The target is Csm2, a subunit of the type III-A CRISPR interference complex of Enterococcus italicus. The site is a largely helical surface of mixed hydrophobic and charged side chains, and the binder is a nanobody. All structures and binding outcomes here are computed, and none has been measured.

Target sequence: MELAKTKTGEMIDLNFARKVVEENKRVKDNRGRQEIVLFNGLTTSKLRNLLELINHVYTKVYNSDDTTLSEDVRDELEYLKVKFAYESGREPAVRTFIEKTYVDKLVDVVLKKNTKKIFLDYCKYFEALVAYAKFYRMGD

Starting nanobody: QLQLVESGGGLVQAGGSLRLSCTASGSAYLIGWFRQGPGKEREFVAVISLIFGSTYYVDSVKGRFTISRDNAKNTLYLQMNSLKSEDTAVYYCAAVTSLLSDEMYWGKGTRVTVSS

Predicted complex (target, then binder):
Amino acid sequence: MELAKTKTGEMIDLNFARKVVEENKRVKDNRGRQEIVLFNGLTTSKLRNLLELINHVYTKVYNSDDTTLSEDVRDELEYLKVKFAYESGREPAVRTFIEKTYVDKLVDVVLKKNTKKIFLDYCKYFEALVAYAKFYRMGD
Amino acid sequence: QLQLVESGGGLVQAGGSLRLSCTASGSAYLIGWFRQGPGKEREFVAVISLIFGSTYYVDSVKGRFTISRDNAKNTLYLQMNSLKSEDTAVYYCAAVTSLLSDEMYWGKGTRVTVSS
Repeated sequence: MELAKTKTGEMIDLNFARKVVEENKRVKDNRGRQEIVLFNGLTTSKLRNLLELINHVYTKVYNSDDTTLSEDVRDELEYLKVKFAYESGREPAVRTFIEKTYVDKLVDVVLKKNTKKIFLDYCKYFEALVAYAKFYRMGD
Repeated sequence: QLQLVESGGGLVQAGGSLRLSCTASGSAYLIGWFRQGPGKEREFVAVISLIFGSTYYVDSVKGRFTISRDNAKNTLYLQMNSLKSEDTAVYYCAAVTSLLSDEMYWGKGTRVTVSS
């Protein structure tokens, strides 16, 4: 998987997904009870609209035999960028998640390279972020 | 209700190997292993995505443990090599059926003891 590199030259891959979730994990004391907080309060429900759109586009691309992205898929990816900006403005936790993980900027990489493979790698990266978020929270 | 049944736990010497199995009664999105050592919180060990085949490991087991699946038998495996005393725990098979769900399904657990 070679989506992109950070400004410091680190590859954005499944290992990066694990590290960025770990780095954004905090333990908070809530009336004597310790709770895991990710990305300053990220929850599954706060990501629901983004996940639903990504799953919709995934289904279209997975069921296609093409090695490039259709115009319809490309239009939906442009809309996904709009959804990132909208959700980022509404929810500080989503904004932190997007800023730390680059999930919005990586859509531009997908659109530029315009291949089924790069889009599926993006989906794997997004899955890894959500999976690690679940794993570290469920560790309580 | 997704049912998960673990097997393969036991007593093994440090440096040894053991293979755990988990049979699932249905489909999952993510399935894998958590463990709880004596006096410790339950922790993530290894998980596989049944959609992408991606594997996820906690750092302390990376390179020593391998998660795999036999789709024909609907069975998940955890190959544990180079075992250490700190790997002593009850190992639980666990699964989620959707990334959008907060619900996680658990097996009853299988005990692994690593002796020095």

Numbering runs sequentially along each chain rather than following an antibody scheme. Every mutation is in the nanobody, and target residues are always labelled as such. Each candidate is built on and compared with the baseline, the best design so far.

## Candidate 1: Y29K and Y56K

Tyr29 in CDR1 and Tyr56 beside CDR2 both hydrogen-bond to target Glu127, and Tyr56 also lies against target Ala128, Tyr132 and Phe135. Changing both to lysine brings a large loss in predicted affinity. No reliable pose emerges. Losing the aromatic packing may contribute, but the two effects cannot be separated.

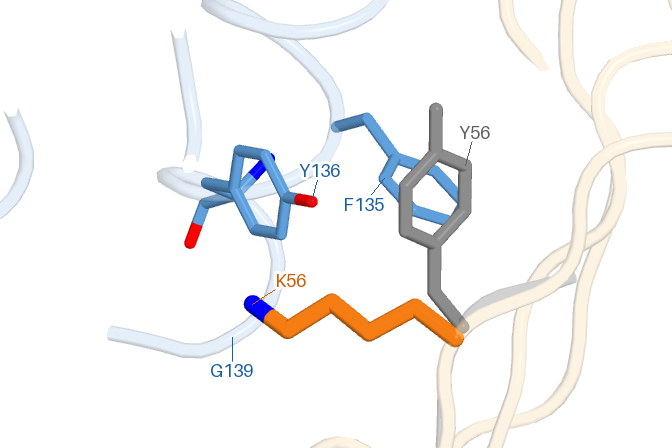
Y56K with the old binder laid onto the new pose, showing the old side chain gray, the new one orange, and target Phe135, Tyr136 and Gly139 blue. These views use one predicted model apiece and draw its polar contacts as dashes; the text follows the consensus of the predictions, so the two can differ.

## Candidate 2: V47M

Framework residue Val47 rests on target Phe135. The V47M variant offers no predicted gain or loss, so valine stays. Methionine also reaches target Ala131, but Tyr56 loses target Phe135, perhaps an even trade.

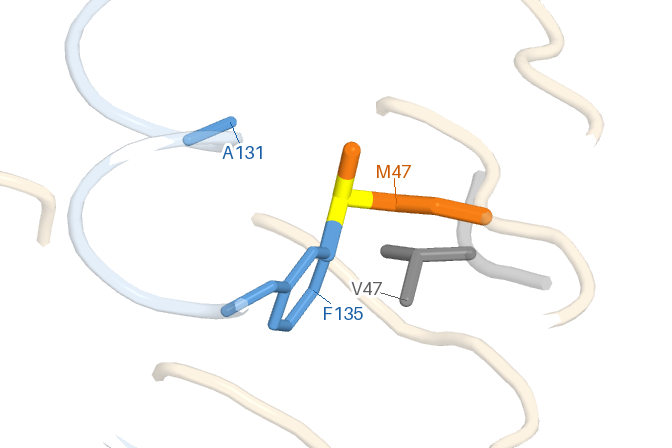
V47M beside target Ala131 and Phe135.

## Candidate 3: L100Y and D102N

In CDR3, Leu100 contacts target Arg48 and Leu51, while Asp102 hydrogen-bonds to target Thr44. In the model, these mutations render the binder far less sticky. Tyr100 adds target Glu52 and Asn55, but Asn102 trades its hydrogen bond for contact with target Asp140. Either the added bulk or the lost charge could be responsible.

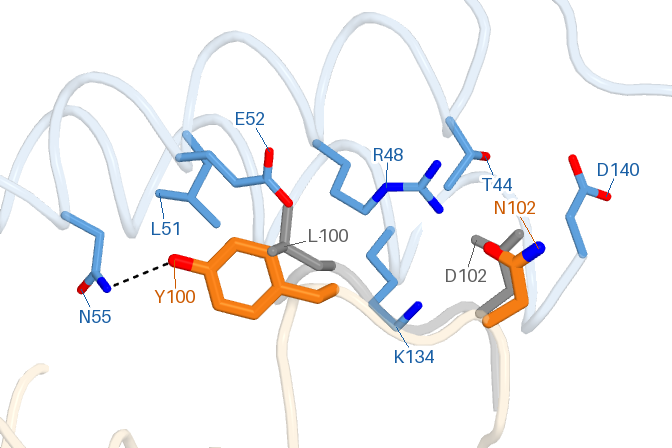
L100Y and D102N with target Thr44, Arg48, Leu51, Asn55 and Asp140.

## Candidate 4: L30I

Leu30 in CDR1 sits against target Ala131 and Phe135. With L30I, predicted affinity falls sharply. The binder can no longer be placed with confidence. Isoleucine is similarly hydrophobic but branches nearer the backbone, which suggests that shape matters here.

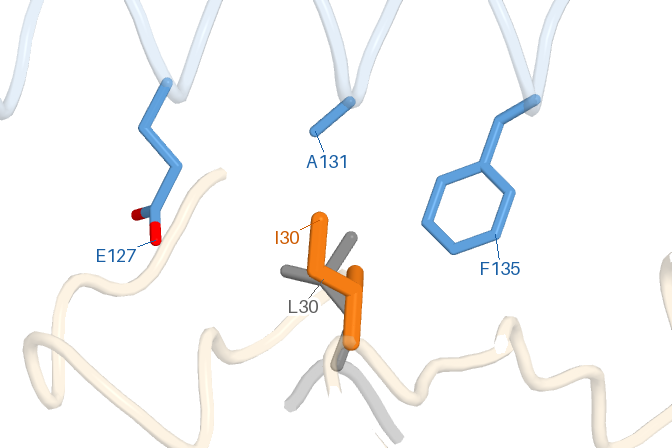
L30I near target Glu127, Ala131 and Phe135.

## Candidate 5: S54D and T97I

Ser54 in CDR2 grazes target Leu14, Lys124 and Glu127, while Thr97 in CDR3 has no stable contact. This variant is one to drop, predicted to bind far worse. Asp54 forms a salt bridge with target Lys124, but the pose shifts and framework residues Phe44 and Val47 leave target Phe135. The bridge may come at the expense of hydrophobic packing.

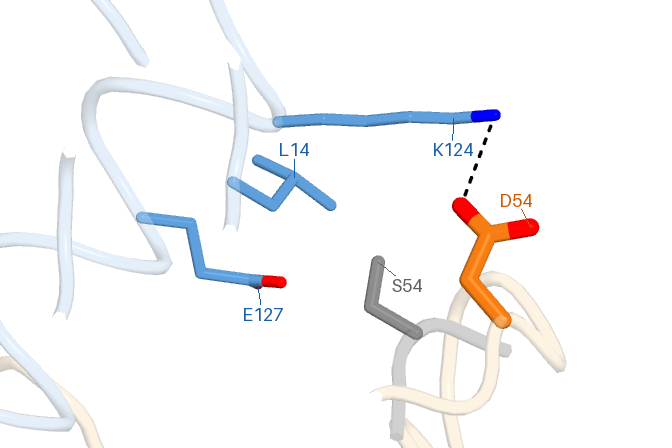
S54D with target Leu14, Lys124 and Glu127.

## Candidate 6: L99Y

Leu99 in CDR3 touches target Glu127 and Val130 and makes a backbone hydrogen bond to target Lys134. L99Y is predicted to make the binder less sticky. Tyrosine reaches target Asn55, but the backbone bond disappears, as does Tyr29's bond to target Glu127. The ring may be too bulky for this position.

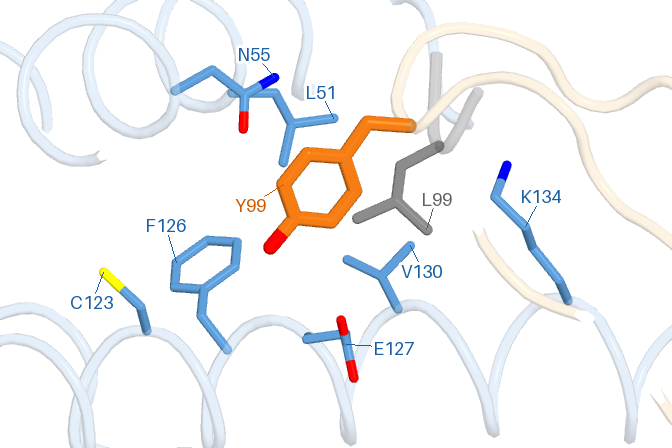
L99Y among target Asn55, Glu127, Val130 and Lys134.

## Candidate 7: I31V and S54N

Ile31 in CDR1 makes no lasting contact, and Ser54 only brushes the target. Together the mutations lower predicted affinity. Asn54 remains peripheral, while Tyr56 and Leu99 lose some packing, so the cost may be indirect.

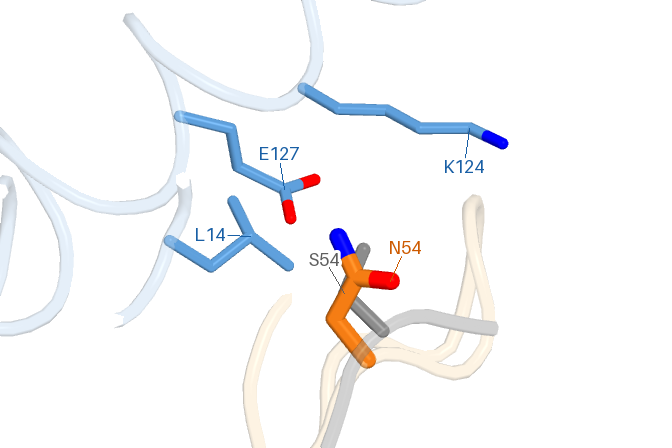
S54N near target Leu14, Lys124 and Glu127.

## Candidate 8: S54T

Ser54, at the fringe of target Leu14, Lys124 and Glu127, now changes alone. Predicted affinity rises, and S54T joins the baseline. Threonine still makes only glancing contact, and Asp59 loses its salt bridge to target Arg18, so the contacts do not explain the gain. The added methyl group might steady the loop.

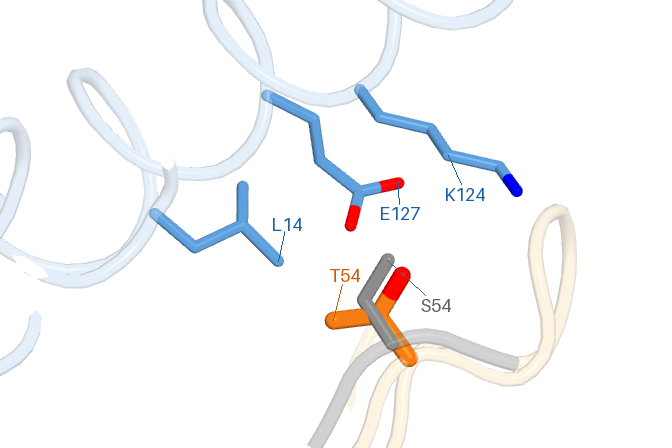
S54T beside target Leu14, Lys124 and Glu127.

## Candidate 9: Y29S

Tyr29 leans on target Glu127 and hydrogen-bonds to it. The Y29S variant is predicted to bind about equally well and is not carried forward. Serine has no stable contact, suggesting that the tyrosine's interactions contribute little overall.

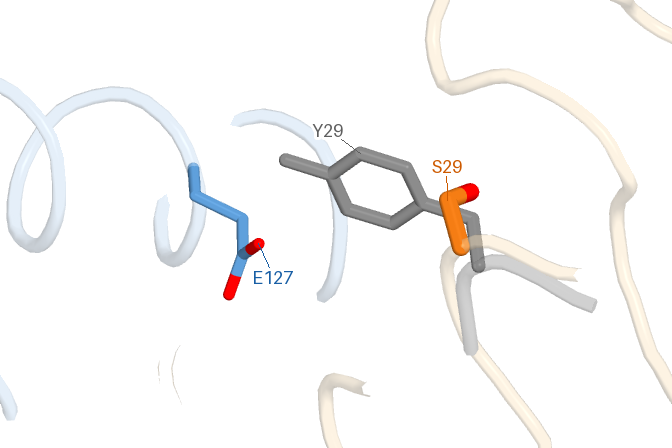
Y29S with target Glu127.

## Candidate 10: L100R

In this baseline, Leu100 lies against target Arg48, Leu51 and Glu52. L100R leaves the modelled binder much less sticky. There is no trustworthy pose to inspect, though repulsion from target Arg48 is a plausible cause.

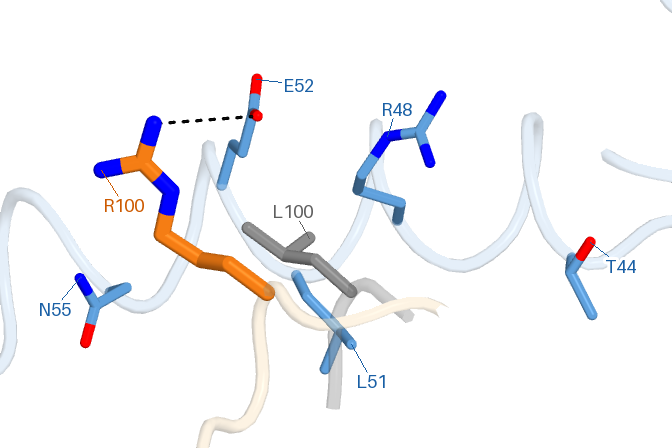
L100R near target Arg48, Leu51 and Glu52.

## Candidate 11: Y29R and V96L

Tyr29 hydrogen-bonds to target Glu127, while Val96 in CDR3 has no regular partner. The pair gives a slight gain in predicted affinity, and both enter the baseline. Arg29 forms a salt bridge with target Glu127. Leu96 reaches target Lys134, which also gains a salt bridge to Asp102. Charge pairing and extra packing could each help, but neither mutation is tested alone.

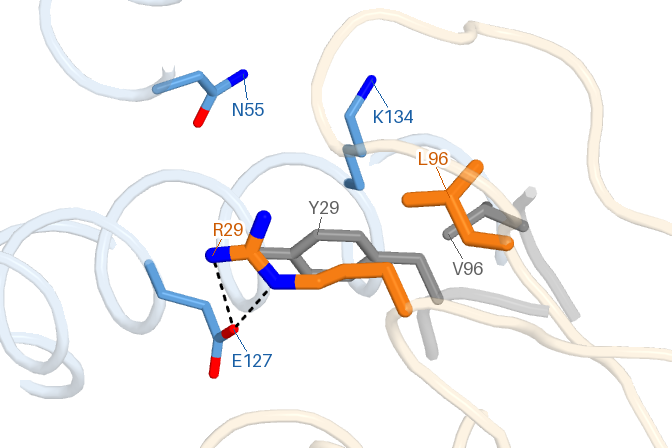
Y29R and V96L with target Asn55, Glu127 and Lys134.

## Candidate 12: S49K and Y56K

Ser49 in CDR2 and Tyr56 both hydrogen-bond to target Glu127, with the tyrosine also covering the neighbouring helix surface. This variant is dropped, with far weaker predicted binding. Its pose is uncertain. Although lysines complement glutamate in charge, they may fit poorly in place of a small hydroxyl side chain and a flat ring.

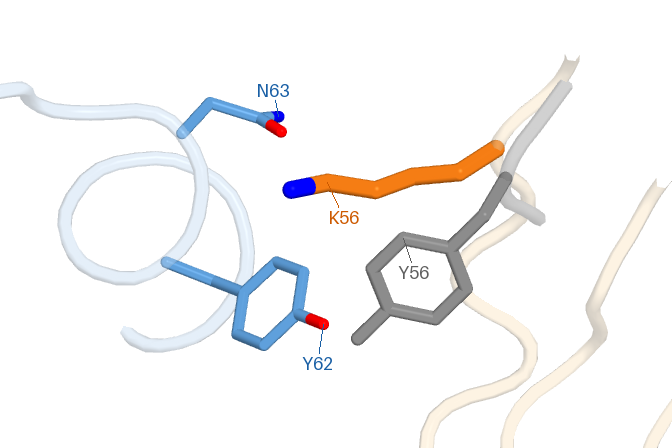
Y56K with the old binder laid onto the new pose, beside target Tyr62 and Asn63.

## Candidate 13: R29N and E103V

Arg29 pairs with target Glu127, while Glu103 in CDR3 makes no consistent contact. These mutations render the binder far less sticky in the prediction. Neither new residue engages the target, and Leu99, Leu100 and Asp102 each lose a contact. Since serine is tolerated at 29 on an earlier baseline, a disturbed CDR3 may matter alongside the missing bridge.

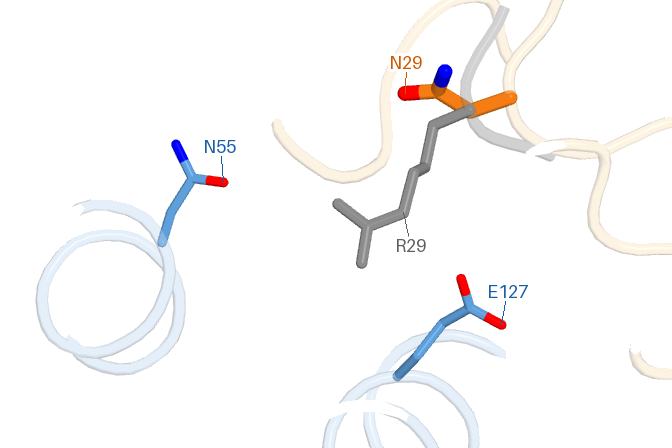
R29N near target Asn55 and Glu127.

## Candidate 14: L100I

Leu100 rests on target Arg48 and Leu51. L100I brings a loss of predicted affinity. Isoleucine makes a backbone hydrogen bond to target Arg48 and touches target Leu51, Glu52 and Asn55, but Leu99 loses target Val130. The different branching may nudge the loop out of place.

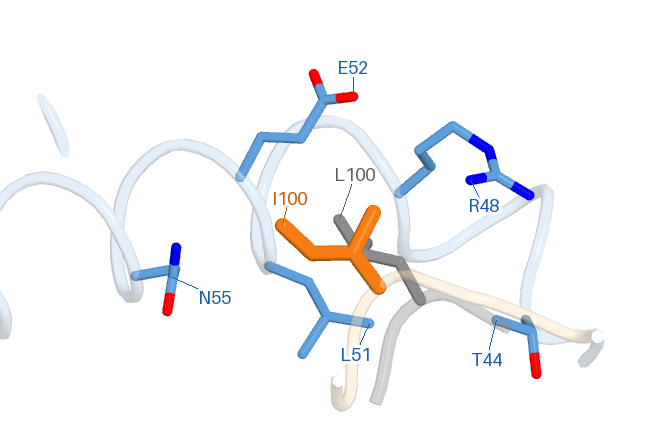
L100I among target Arg48, Leu51, Glu52 and Asn55.

## Candidate 15: L30G and F52M

Leu30 now touches target Glu127 and Ala131, and Phe52 in CDR2 nestles among target Tyr58, Cys123, Lys124 and Glu127. The variant is discarded, as it is expected to bind far worse. No dependable pose is found. Removing both a hydrophobic side chain and an aromatic ring probably sacrifices too much packing.

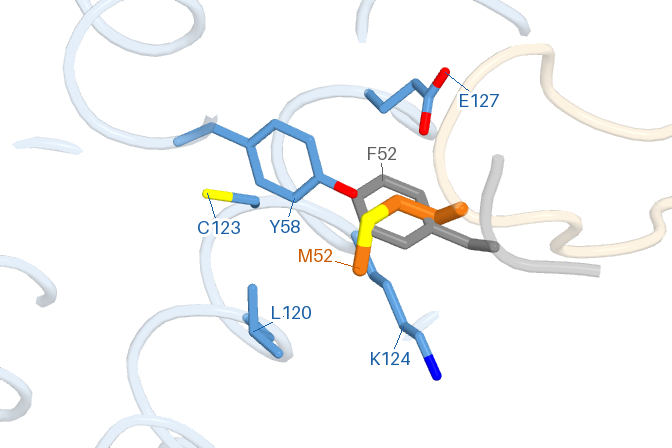
F52M with target Tyr58, Cys123, Lys124 and Glu127.

## Candidate 16: L30W and D102T

Leu30 contacts target Glu127 and Ala131, while Asp102 links target Thr44 and Lys134. The pair makes the modelled binder much less sticky. Tryptophan spreads onto target Val130, Lys134 and Phe135, but Thr102 loses both polar interactions. Crowding at 30, the missing acid at 102, or both could account for this.

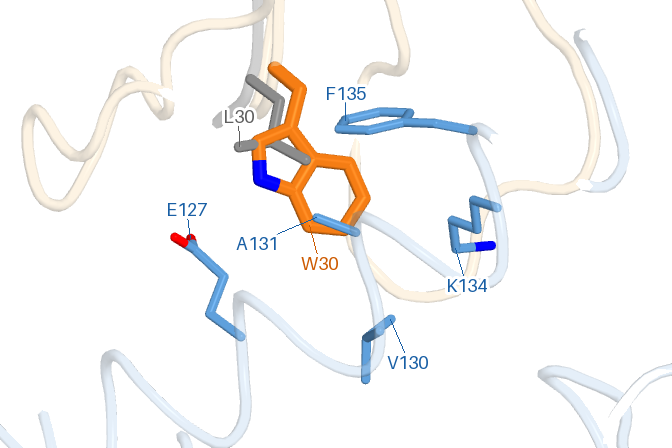
L30W against target Glu127, Val130, Ala131, Lys134 and Phe135.

## Candidate 17: L100S

Leu100, lying on target Arg48 and Leu51, shrinks to serine. Predicted affinity is about level, and leucine stays. Serine keeps target Leu51 and gains a backbone hydrogen bond to target Arg48, while Asp102 switches from its earlier partners to that arginine. This rearrangement may offset the smaller hydrophobic surface.

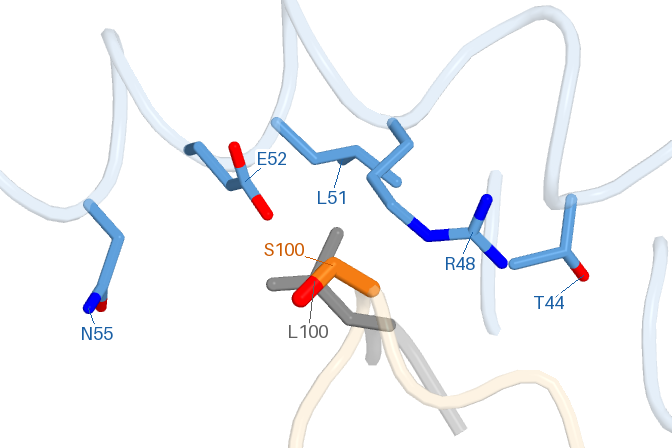
L100S near target Thr44, Arg48 and Leu51.

## Candidate 18: I51L

The binder's Ile51 in CDR2 sits on target Tyr58. The I51L variant is a keeper, predicted to bind slightly better, and becomes the baseline. Leucine retains that partner, while framework residue Phe34 regains target Met138. A subtly better fit is possible, though the local contacts show no clear cause.

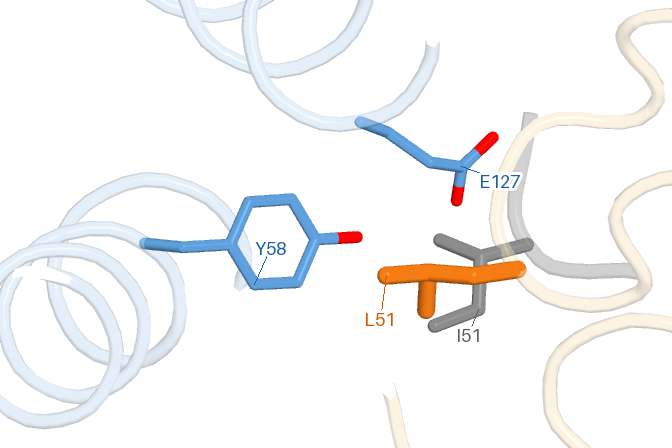
I51L beside target Tyr58 and Glu127.

## Candidate 19: T97I

Thr97 has no persistent contact with the target. T97I leaves the binder about as sticky as before in the model and is not retained. Isoleucine finds no partner either. This points to S54D as the likelier cause of the loss in candidate 5, although the baselines differ.

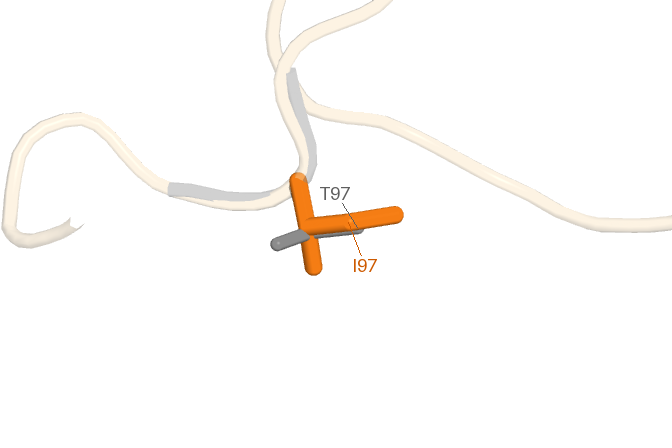
T97I, with no target residue close enough to be drawn.

## The resulting design

The best design carries Y29R, I51L, S54T and V96L, and is predicted to bind far better than the start.

Final nanobody: QLQLVESGGGLVQAGGSLRLSCTASGSARLIGWFRQGPGKEREFVAVISLLFGTTYYVDSVKGRFTISRDNAKNTLYLQMNSLKSEDTAVYYCAALTSLLSDEMYWGKGTRVTVSS

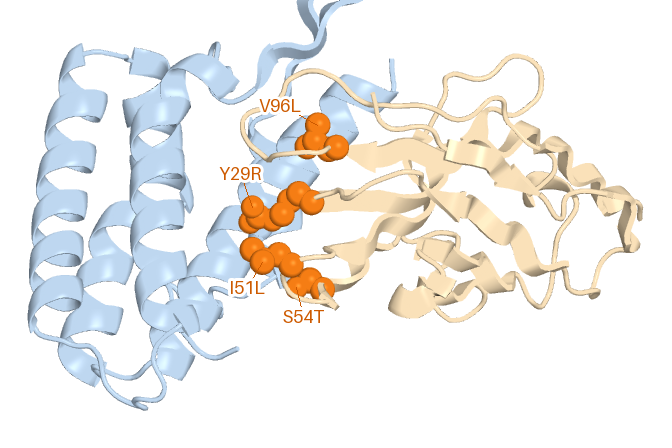
The whole final complex, with the target pale blue, the binder pale orange and the side chains that differ from the start as orange spheres.

The predictions favor a binder that covers the target helix from Cys123 to Met138 with well-fitted hydrophobic side chains. These include leucines at 30 and 99 and aromatic rings at 52 and 56, supported by Phe34, Phe44 and Val47. The case for the rings at 52 and 56 rests on their contacts and on paired mutations.

Around this core, the favored design meets target Glu127 with Arg29 and the hydroxyl groups of Ser49 and Tyr56. It meets target Lys134 with Leu96, the acidic Asp102 and backbone hydrogen bonds from CDR3. Threonine is preferred at binder position 54 and leucine slightly at 51, while 100 accepts leucine or serine.

The predictions argue against isoleucine at 30 or 100, tyrosine at 99 and arginine at 100. They also disfavor the combinations that put lysine at 56, put aspartate or asparagine at 54, or remove Asp102. On this surface, an extra contact or salt bridge seems to be worth little if it disturbs the packing already in place.